# A nanobody at the surface of ribonuclease D

A tyrosine on a helix stands out at this site, offering a binder both an aromatic face and a partner for hydrogen bonds. It belongs to our target, the 3'-5' exonuclease domain of ribonuclease D from Musicola paradisiaca.

Target sequence: YQLITTDDGLSEVCSQARRMPQVALDTEFVRTRTYYPQLGLIQLFDGERLSLIDPLSITVWQPFCDLLLDPAVTKYLHAGSEDLEVFLNAFGLLPTPFVDTQILVAFLGKPLSYGFAALVADYMQVTLDKSESRTDWLARPLSEKQCQYAAADVYYLLPMAIRLVEETT

Starting nanobody: EVQLVESGGGVVQPGGSLRLSCAASGSTHVIVRMYWYRQAAGIERELIATIRLTGNTEYVDSVKGRFTISRDNSENTMYLQMNSLRAEDTGLYYCAARALTLTTSSDYWGQGTLVTVSS

Here is the predicted structure of the unmutated complex.
Amino acid sequence: YQLITTDDGLSEVCSQARRMPQVALDTEFVRTRTYYPQLGLIQLFDGERLSLIDPLSITVWQPFCDLLLDPAVTKYLHAGSEDLEVFLNAFGLLPTPFVDTQILVAFLGKPLSYGFAALVADYMQVTLDKSESRTDWLARPLSEKQCQYAAADVYYLLPMAIRLVEETT
Amino acid sequence: EVQLVESGGGVVQPGGSLRLSCAASGSTHVIVRMYWYRQAAGIERELIATIRLTGNTEYVDSVKGRFTISRDNSENTMYLQMNSLRAEDTGLYYCAARALTLTTSSDYWGQGTLVTVSS
Repeated sequence: YQLITTDDGLSEVCSQARRMPQVALDTEFVRTRTYYPQLGLIQLFDGERLSLIDPLSITVWQPFCDLLLDPAVTKYLHAGSEDLEVFLNAFGLLPTPFVDTQILVAFLGKPLSYGFAALVADYMQVTLDKSESRTDWLARPLSEKQCQYAAADVYYLLPMAIRLVEETT
Repeated sequence: EVQLVESGGGVVQPGGSLRLSCAASGSTHVIVRMYWYRQAAGIERELIATIRLTGNTEYVDSVKGRFTISRDNSENTMYLQMNSLRAEDTGLYYCAARALTLTTSSDYWGQGTLVTVSS
């Protein structure tokens, strides 16, 4: 993974991602101190580059918003209802086109609430570590464990989503 | 730790077809890009085709329209369908792959499979 902490870095990452037909997205956020979620991290895997975007360091969001709305780029999330709320609160928009892999898995006969870790174990034969899921994502610097945990979510999501789509066709 | 094994090479007449396979094994790493290279006698190894995890393909001009690269992500296997083969396509065909971990990237190579186009 690469940490993205500058507006120029974000512009470059989003430009590269928009050349790809599909990407995996995820977010980390904190709700414990506010009514609505505070965005702590955005994870993006475009199939070549895995980027951890630090929203606390970014001031120009237009390149990312353009990526979210790009009709040529499909965005994959797993069980993405909270991530969509975070995007709506932070940017006033929703990713389009968007595919939720939890819903896609349900069409293959798996339970609708099928967890991400269970799906990764089935498809990638890897046991995910969940120990960082409830850490403080607003604290800086982010630990290596936090970064590896967050990177793993999109690292496994993209190849799994592609395989799920292949199975539905 | 990724292992690549090519197969499907052999002897074929001009105008014939062959299908090469490259099976990737030995790792849980995400393979983000796979490649076919070829090496004719006395010539440097040439990249001829590439395919990304996302399905994007690229070809050198000398094989466009004749060769088709494809990828089965569920089996971590890449294929090269070679049609309308010519004598100049004779050579050793190598599979290569780029794999990511969470922190690094690495390139892996197969041993090669021989393709001979002769009458």

Numbering runs sequentially along each chain, with no antibody scheme, making that tyrosine Y155. All structures and binding effects here are computed rather than measured. Each mutant is compared with the parent, the best design so far.

## The three binding loops

The first mutant combines V32->Q in CDR1 with L102->F in CDR3. V32 rests against target G47, while L102 touches target Q148, A151, A152 and Y155 and shares a backbone hydrogen bond with Y1. This mutant may well bind far less tightly than the parent, the model suggests. No reliable bound arrangement emerges. The ring might crowd the target helix, but either replacement could be responsible.

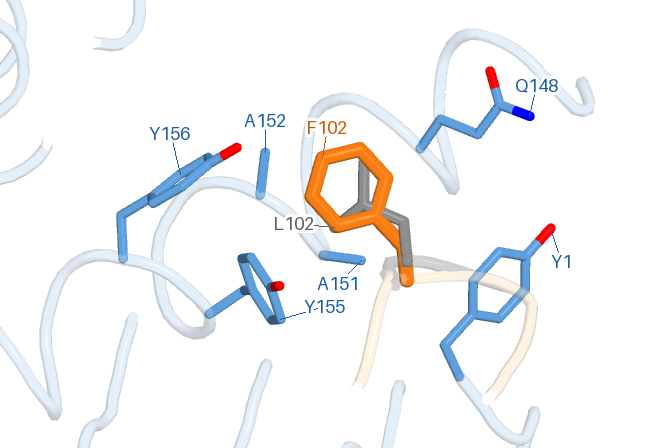
L102->F, with the old side chain gray, the new one orange, and target residues including A151, A152 and Y155 blue. Here and below, any dashes link polar atoms that lie close in one sampled model; the discussion ignores those that don't recur across predictions.

Next, T54->W in CDR2 accompanies L102->H at the same helix contact. T54 touches target P21 and Q22, and its backbone hydrogen-bonds to Q22. Predicted binding after these replacements is much weaker. The model cannot place the nanobody with confidence, so poor accommodation of either ring is only a guess.

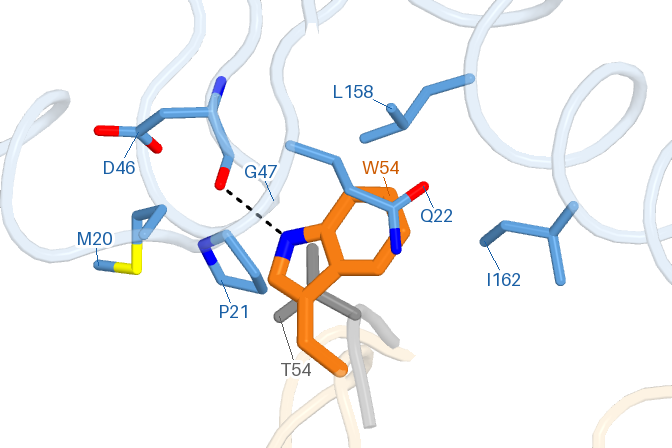
T54->W beside target M20, P21, Q22 and I162.

H29->F and V30->F change neighbors in CDR1. H29 only grazes target Y155, whereas V30 lies against target Y155 and P159 and hydrogen-bonds to the tyrosine through its backbone. Per the model, the pair probably impairs recognition severely. F30 adds target M124 and Y156, but binder T28, R52 and L53 lose packing against target V126, E48 and L158, respectively. Extra bulk may shift how the whole binder sits.

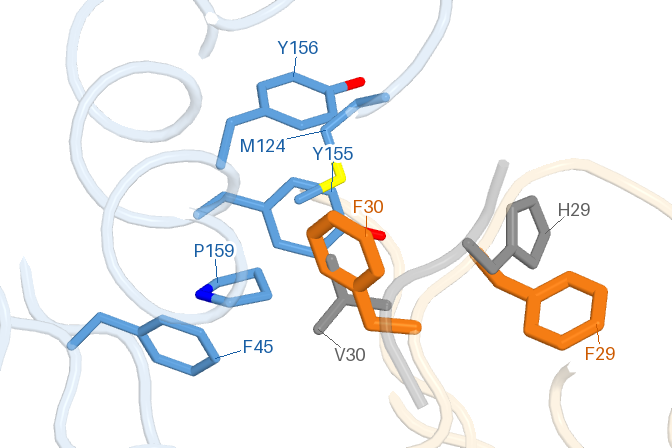
V30->F and H29->F near target M124, Y155, Y156 and P159.

## CDR1 and CDR2 around target E48 and Y155

V32->I lengthens the side chain resting on target G47. Should the binder carry it, its affinity is expected to rise slightly. I32 keeps G47 and reaches target E48, while binder T54 gains target M20 and binder L100 gains packing on Y155. One extra carbon plausibly fills a little space against the target loop. This mutant becomes the parent.

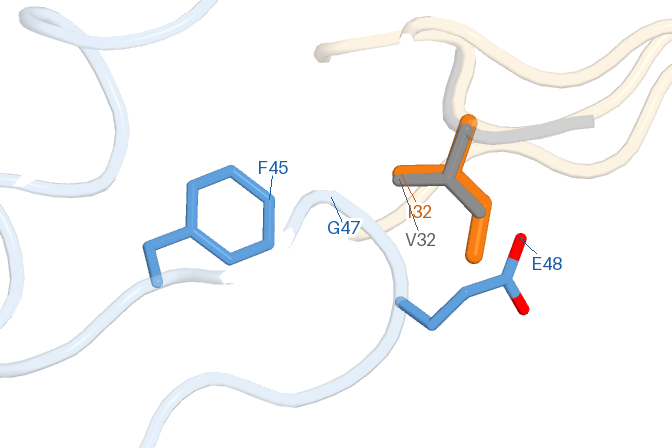
V32->I beside target F45, G47 and E48.

H29->F now appears alone, at the fringe of target Y155. Should it be made, recognition is predicted to continue essentially unaltered. F29 also just brushes the tyrosine, with some packing traded elsewhere. This points to V30->F as the likelier cause of the earlier loss, although the parent now differs slightly.

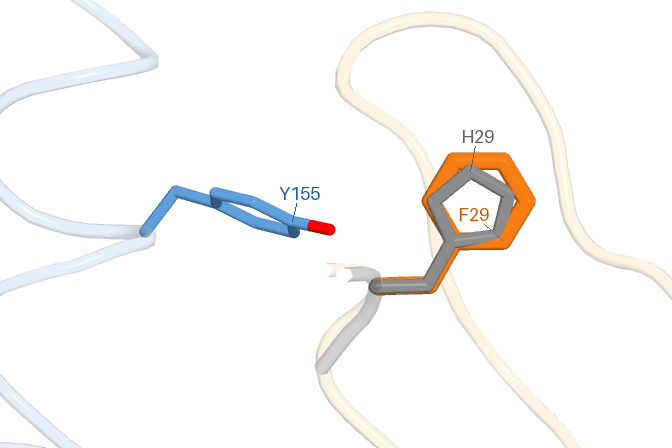
H29->F beside target Y155.

R52->M removes a CDR2 arginine that lies against target E48 and forms a salt bridge with it. Taken alone, this mutant may well bind as tightly as the parent, by the model's estimate. M52 touches target M20 and E48, and binder N56 gains a hydrogen bond to the backbone of target R19. These contacts may offset the missing bridge, or the bridge may contribute little, as is common when charges are exposed to water.

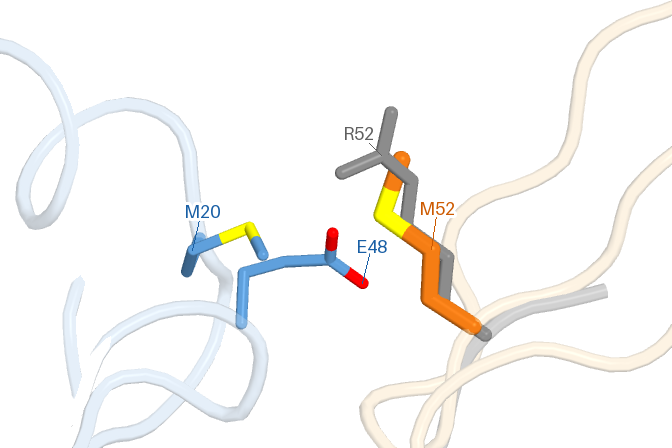
R52->M with target M20 and E48.

V30->I and R52->L together alter the contact with target Y155 and P159 and the bridge to target E48. Computed binding afterward is about the same. I30 adds target Y156 and L52 touches target M20 and E48, but contacts with target V126, G47 and L158 disappear. Gains and losses seem to cancel.

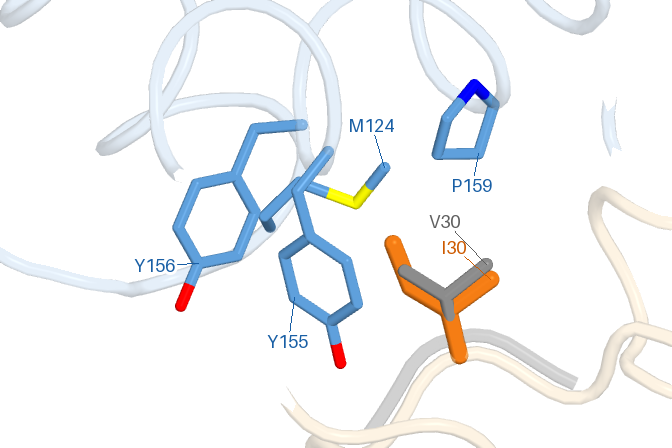
V30->I among target M124, Y155, Y156 and P159.

H29->L replaces the histidine skimming target Y155, while I32->V shortens the residue on target G47 and E48. Per the model, this probably leaves recognition intact. L29 stays peripheral, and V32 gives up E48. Since reversing the isoleucine costs nothing evident here, its advantage is probably marginal.

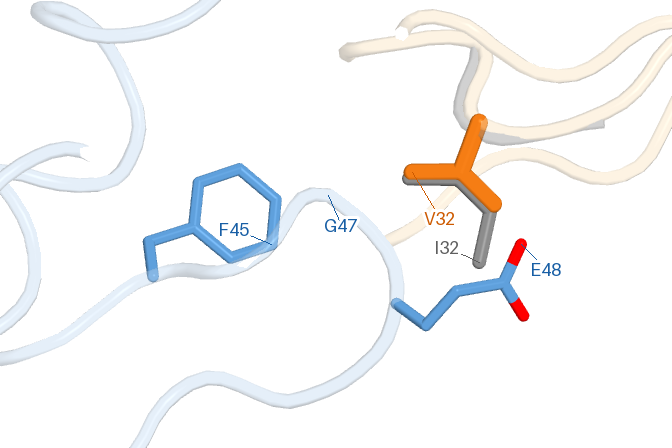
I32->V near target F45, G47 and E48.

The same I32->V reversal comes with T57->I, at a CDR2 position lacking any lasting target contact. Should the binder carry both, its modelled affinity holds roughly steady. I57 finds no partner, and V32 again touches only target G47, consistent with a small difference between valine and isoleucine. The parent keeps I32.

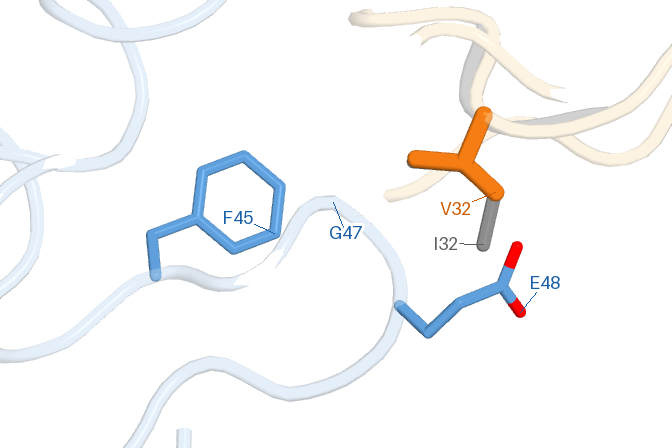
I32->V against target G47, with F45 and E48 nearby.

V30->I is now tested by itself, where valine meets target Y155 and P159. Should it be made, recognition is expected to stay much as it is. I30 keeps the backbone hydrogen bond and adds target M124 and Y156, yet binder I32 loses target G47 and binder L53 loses L158 and P159. As with phenylalanine, growth here appears to cost packing elsewhere, though isoleucine breaks even.

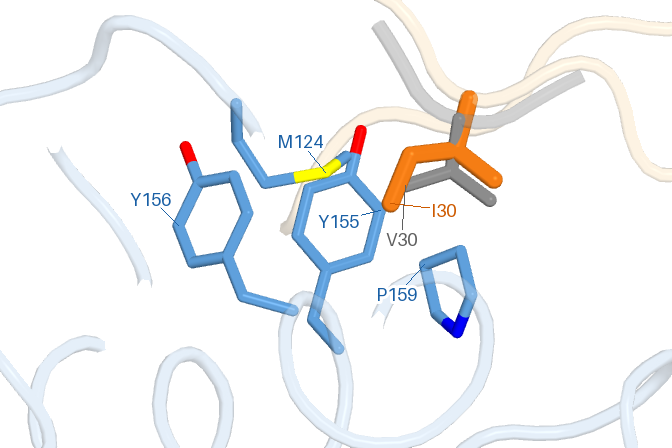
V30->I with target M124, Y155, Y156 and P159.

## CDR3 and its neighboring loops

S105->T changes a CDR3 residue with no persistent target contact. Taken alone, this mutant may well match the parent in predicted binding. T105 likewise stays clear of the target, which probably explains the indifference, although contacts with target G47 and L158 lapse elsewhere.

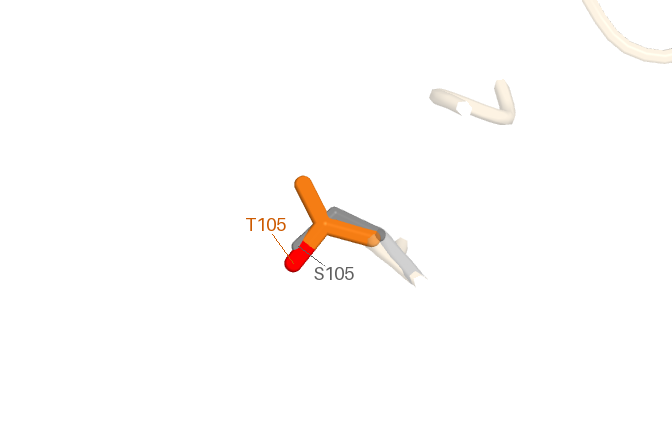
S105->T, with no target residue close enough to draw.

T28->I changes the CDR1 residue on target V126, and L100->E changes a CDR3 leucine lying against target F45 and Y155. Predicted binding after the pair is far weaker. I28 adds target Q125. E100 keeps its backbone hydrogen bond to Y155 but loses packing on both rings. A carboxylate is costly to strip of water in such a nonpolar spot, making it the likelier culprit, though neither replacement is isolated.

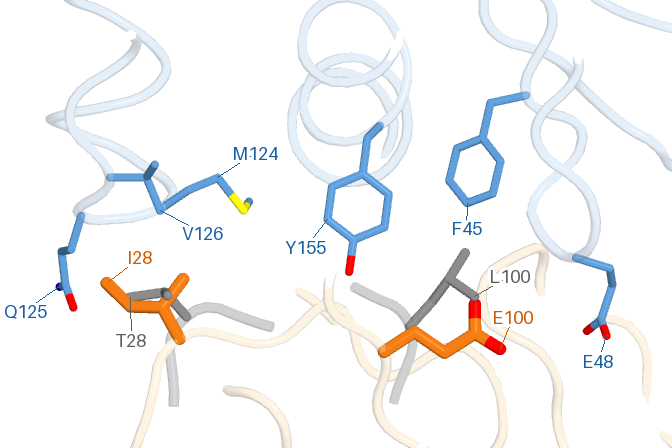
T28->I and L100->E with target F45, E48, Q125, V126 and Y155.

I32->E changes the contact with target G47 and E48, while L102->V shortens the leucine along the target helix from Q148 to Y155. Per the model, the combination probably impairs recognition greatly. E32 puts a negative charge beside target E48, and V102 loses target Q148 and A151 while keeping its backbone bond to Y1. Repulsion and lost packing could both contribute.

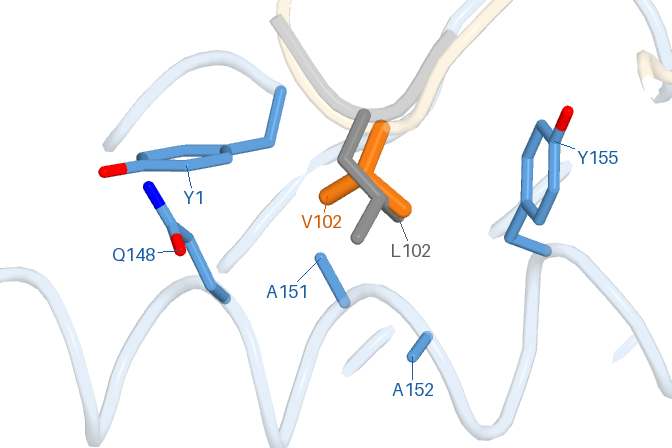
L102->V with target Y1, Q148, A151, A152 and Y155.

L102->P alone replaces that leucine, with its helix packing and backbone bond to target Y1. Should the binder carry it, its predicted affinity falls sharply. No trustworthy complex is found. Proline lacks a backbone NH, restricts loop shape and has less reach than leucine, so it could disrupt both interactions.

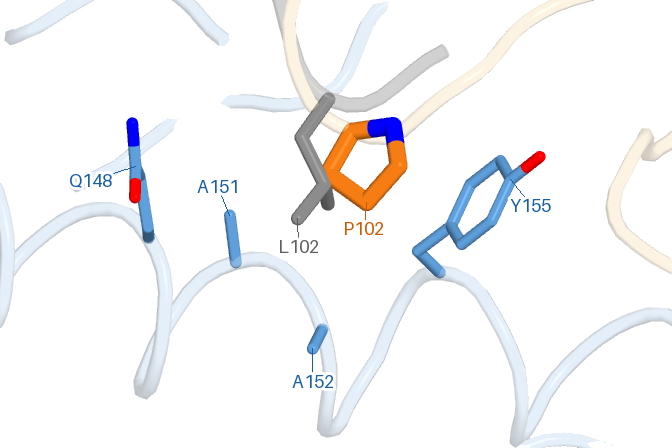
L102->P beside target Q148, A151, A152 and Y155.

R52->Y replaces the arginine bridging to target E48, and L100->M replaces the leucine on target F45 and Y155. Should both be made, recognition is predicted to improve. Y52 rests on E48 without a salt bridge. M100 keeps F45 and the backbone bond to Y155 but loses packing on that tyrosine. The contacts do not explain the gain, and neither replacement can take sole credit. Both enter the parent.

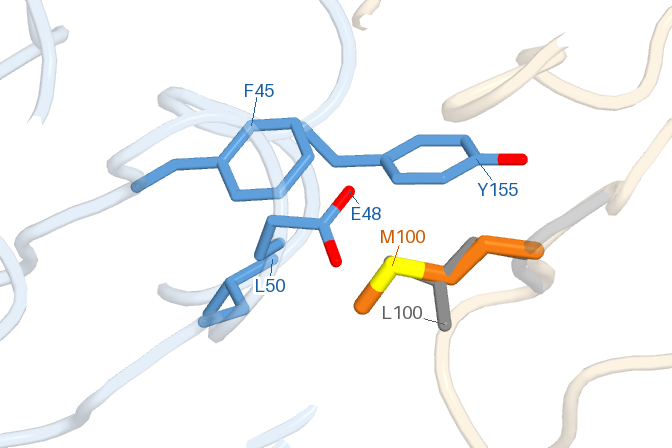
L100->M among target F45, E48, L50 and Y155.

H29->F, at the edge of target Y155, now joins A99->Y, at a CDR3 position with no regular target partner. In the model, this mutant may well bind slightly more tightly than the parent. F29 still only grazes Y155 and Y99 makes no stable contact, but binder L53 gains target F45. An indirect effect on loop shape is possible, though unproven. Both replacements are carried forward.

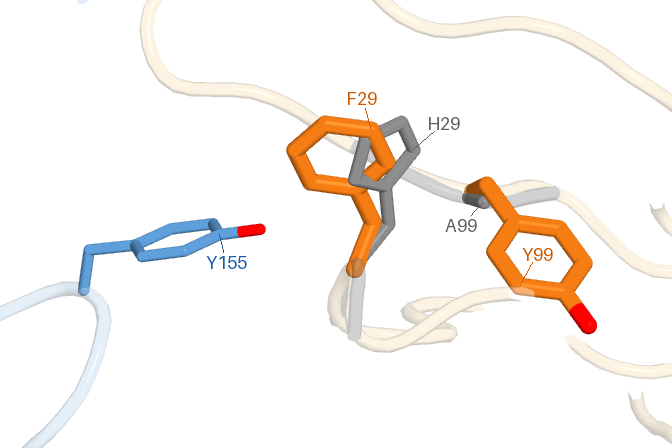
H29->F and A99->Y with target Y155.

V30->L and I32->Y enlarge two CDR1 residues, the first on target Y155 and P159, the second on target G47 and E48. Computed binding after this pair is much weaker. The nanobody has no dependable placement, leaving no contacts to inspect. Crowding at either position is plausible, and the parent is retained.

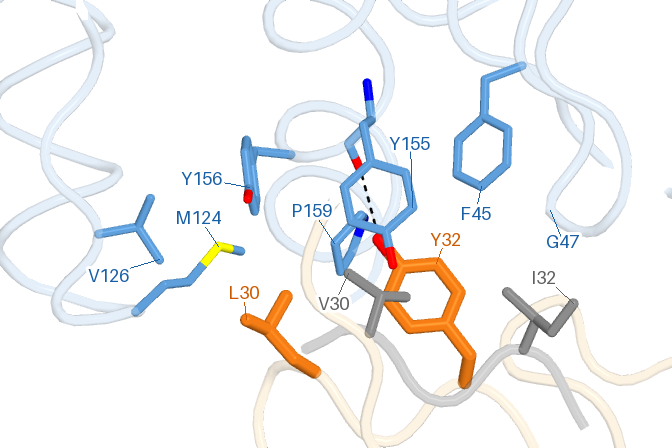
I32->Y and V30->L near target F45, G47, Y155 and P159.

## The whole interface

The best design carries H29->F, V32->I, R52->Y, A99->Y and L100->M. It is predicted to bind far better than the starting nanobody, with a confidently modelled interface.

Final sequence: EVQLVESGGGVVQPGGSLRLSCAASGSTFVIIRMYWYRQAAGIERELIATIYLTGNTEYVDSVKGRFTISRDNSENTMYLQMNSLRAEDTGLYYCAARYMTLTTSSDYWGQGTLVTVSS

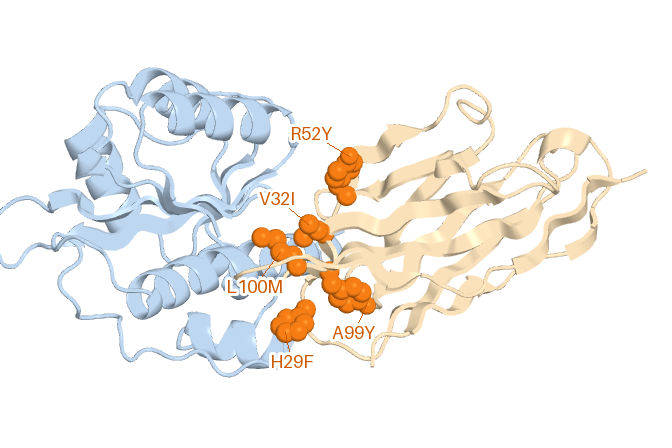
The final complex, with the target pale blue, the binder pale orange and side chains that differ from the start as orange spheres.

The predictions favor a binder that surrounds target Y155 with moderately sized nonpolar residues. That means valine or isoleucine at 30 and methionine or leucine at 100, both positions bonding to Y155 through the backbone, plus leucine at 102 along the helix. Every mutant that replaces L102 fares much worse, although only proline is tested alone.

Near target G47 and E48, they slightly favor isoleucine over valine at 32. Binder R33 supplies a salt bridge, while position 52 tolerates uncharged side chains and does best as tyrosine paired with M100. Binder L53 covers target F45, L158, P159 and I162, binder T54 holds target P21 and Q22, and framework N73 hydrogen-bonds to target E166, though alternatives at 33, 53 and 73 are untested. The peripheral pair F29 and Y99 adds a little.

The predictions argue against proline at 102. With less certainty, because these replacements come in pairs, they also discourage rings or valine at 102, phenylalanine or leucine at 30, glutamine or tyrosine at 32, tryptophan at 54, and negative charge at 32 or 100.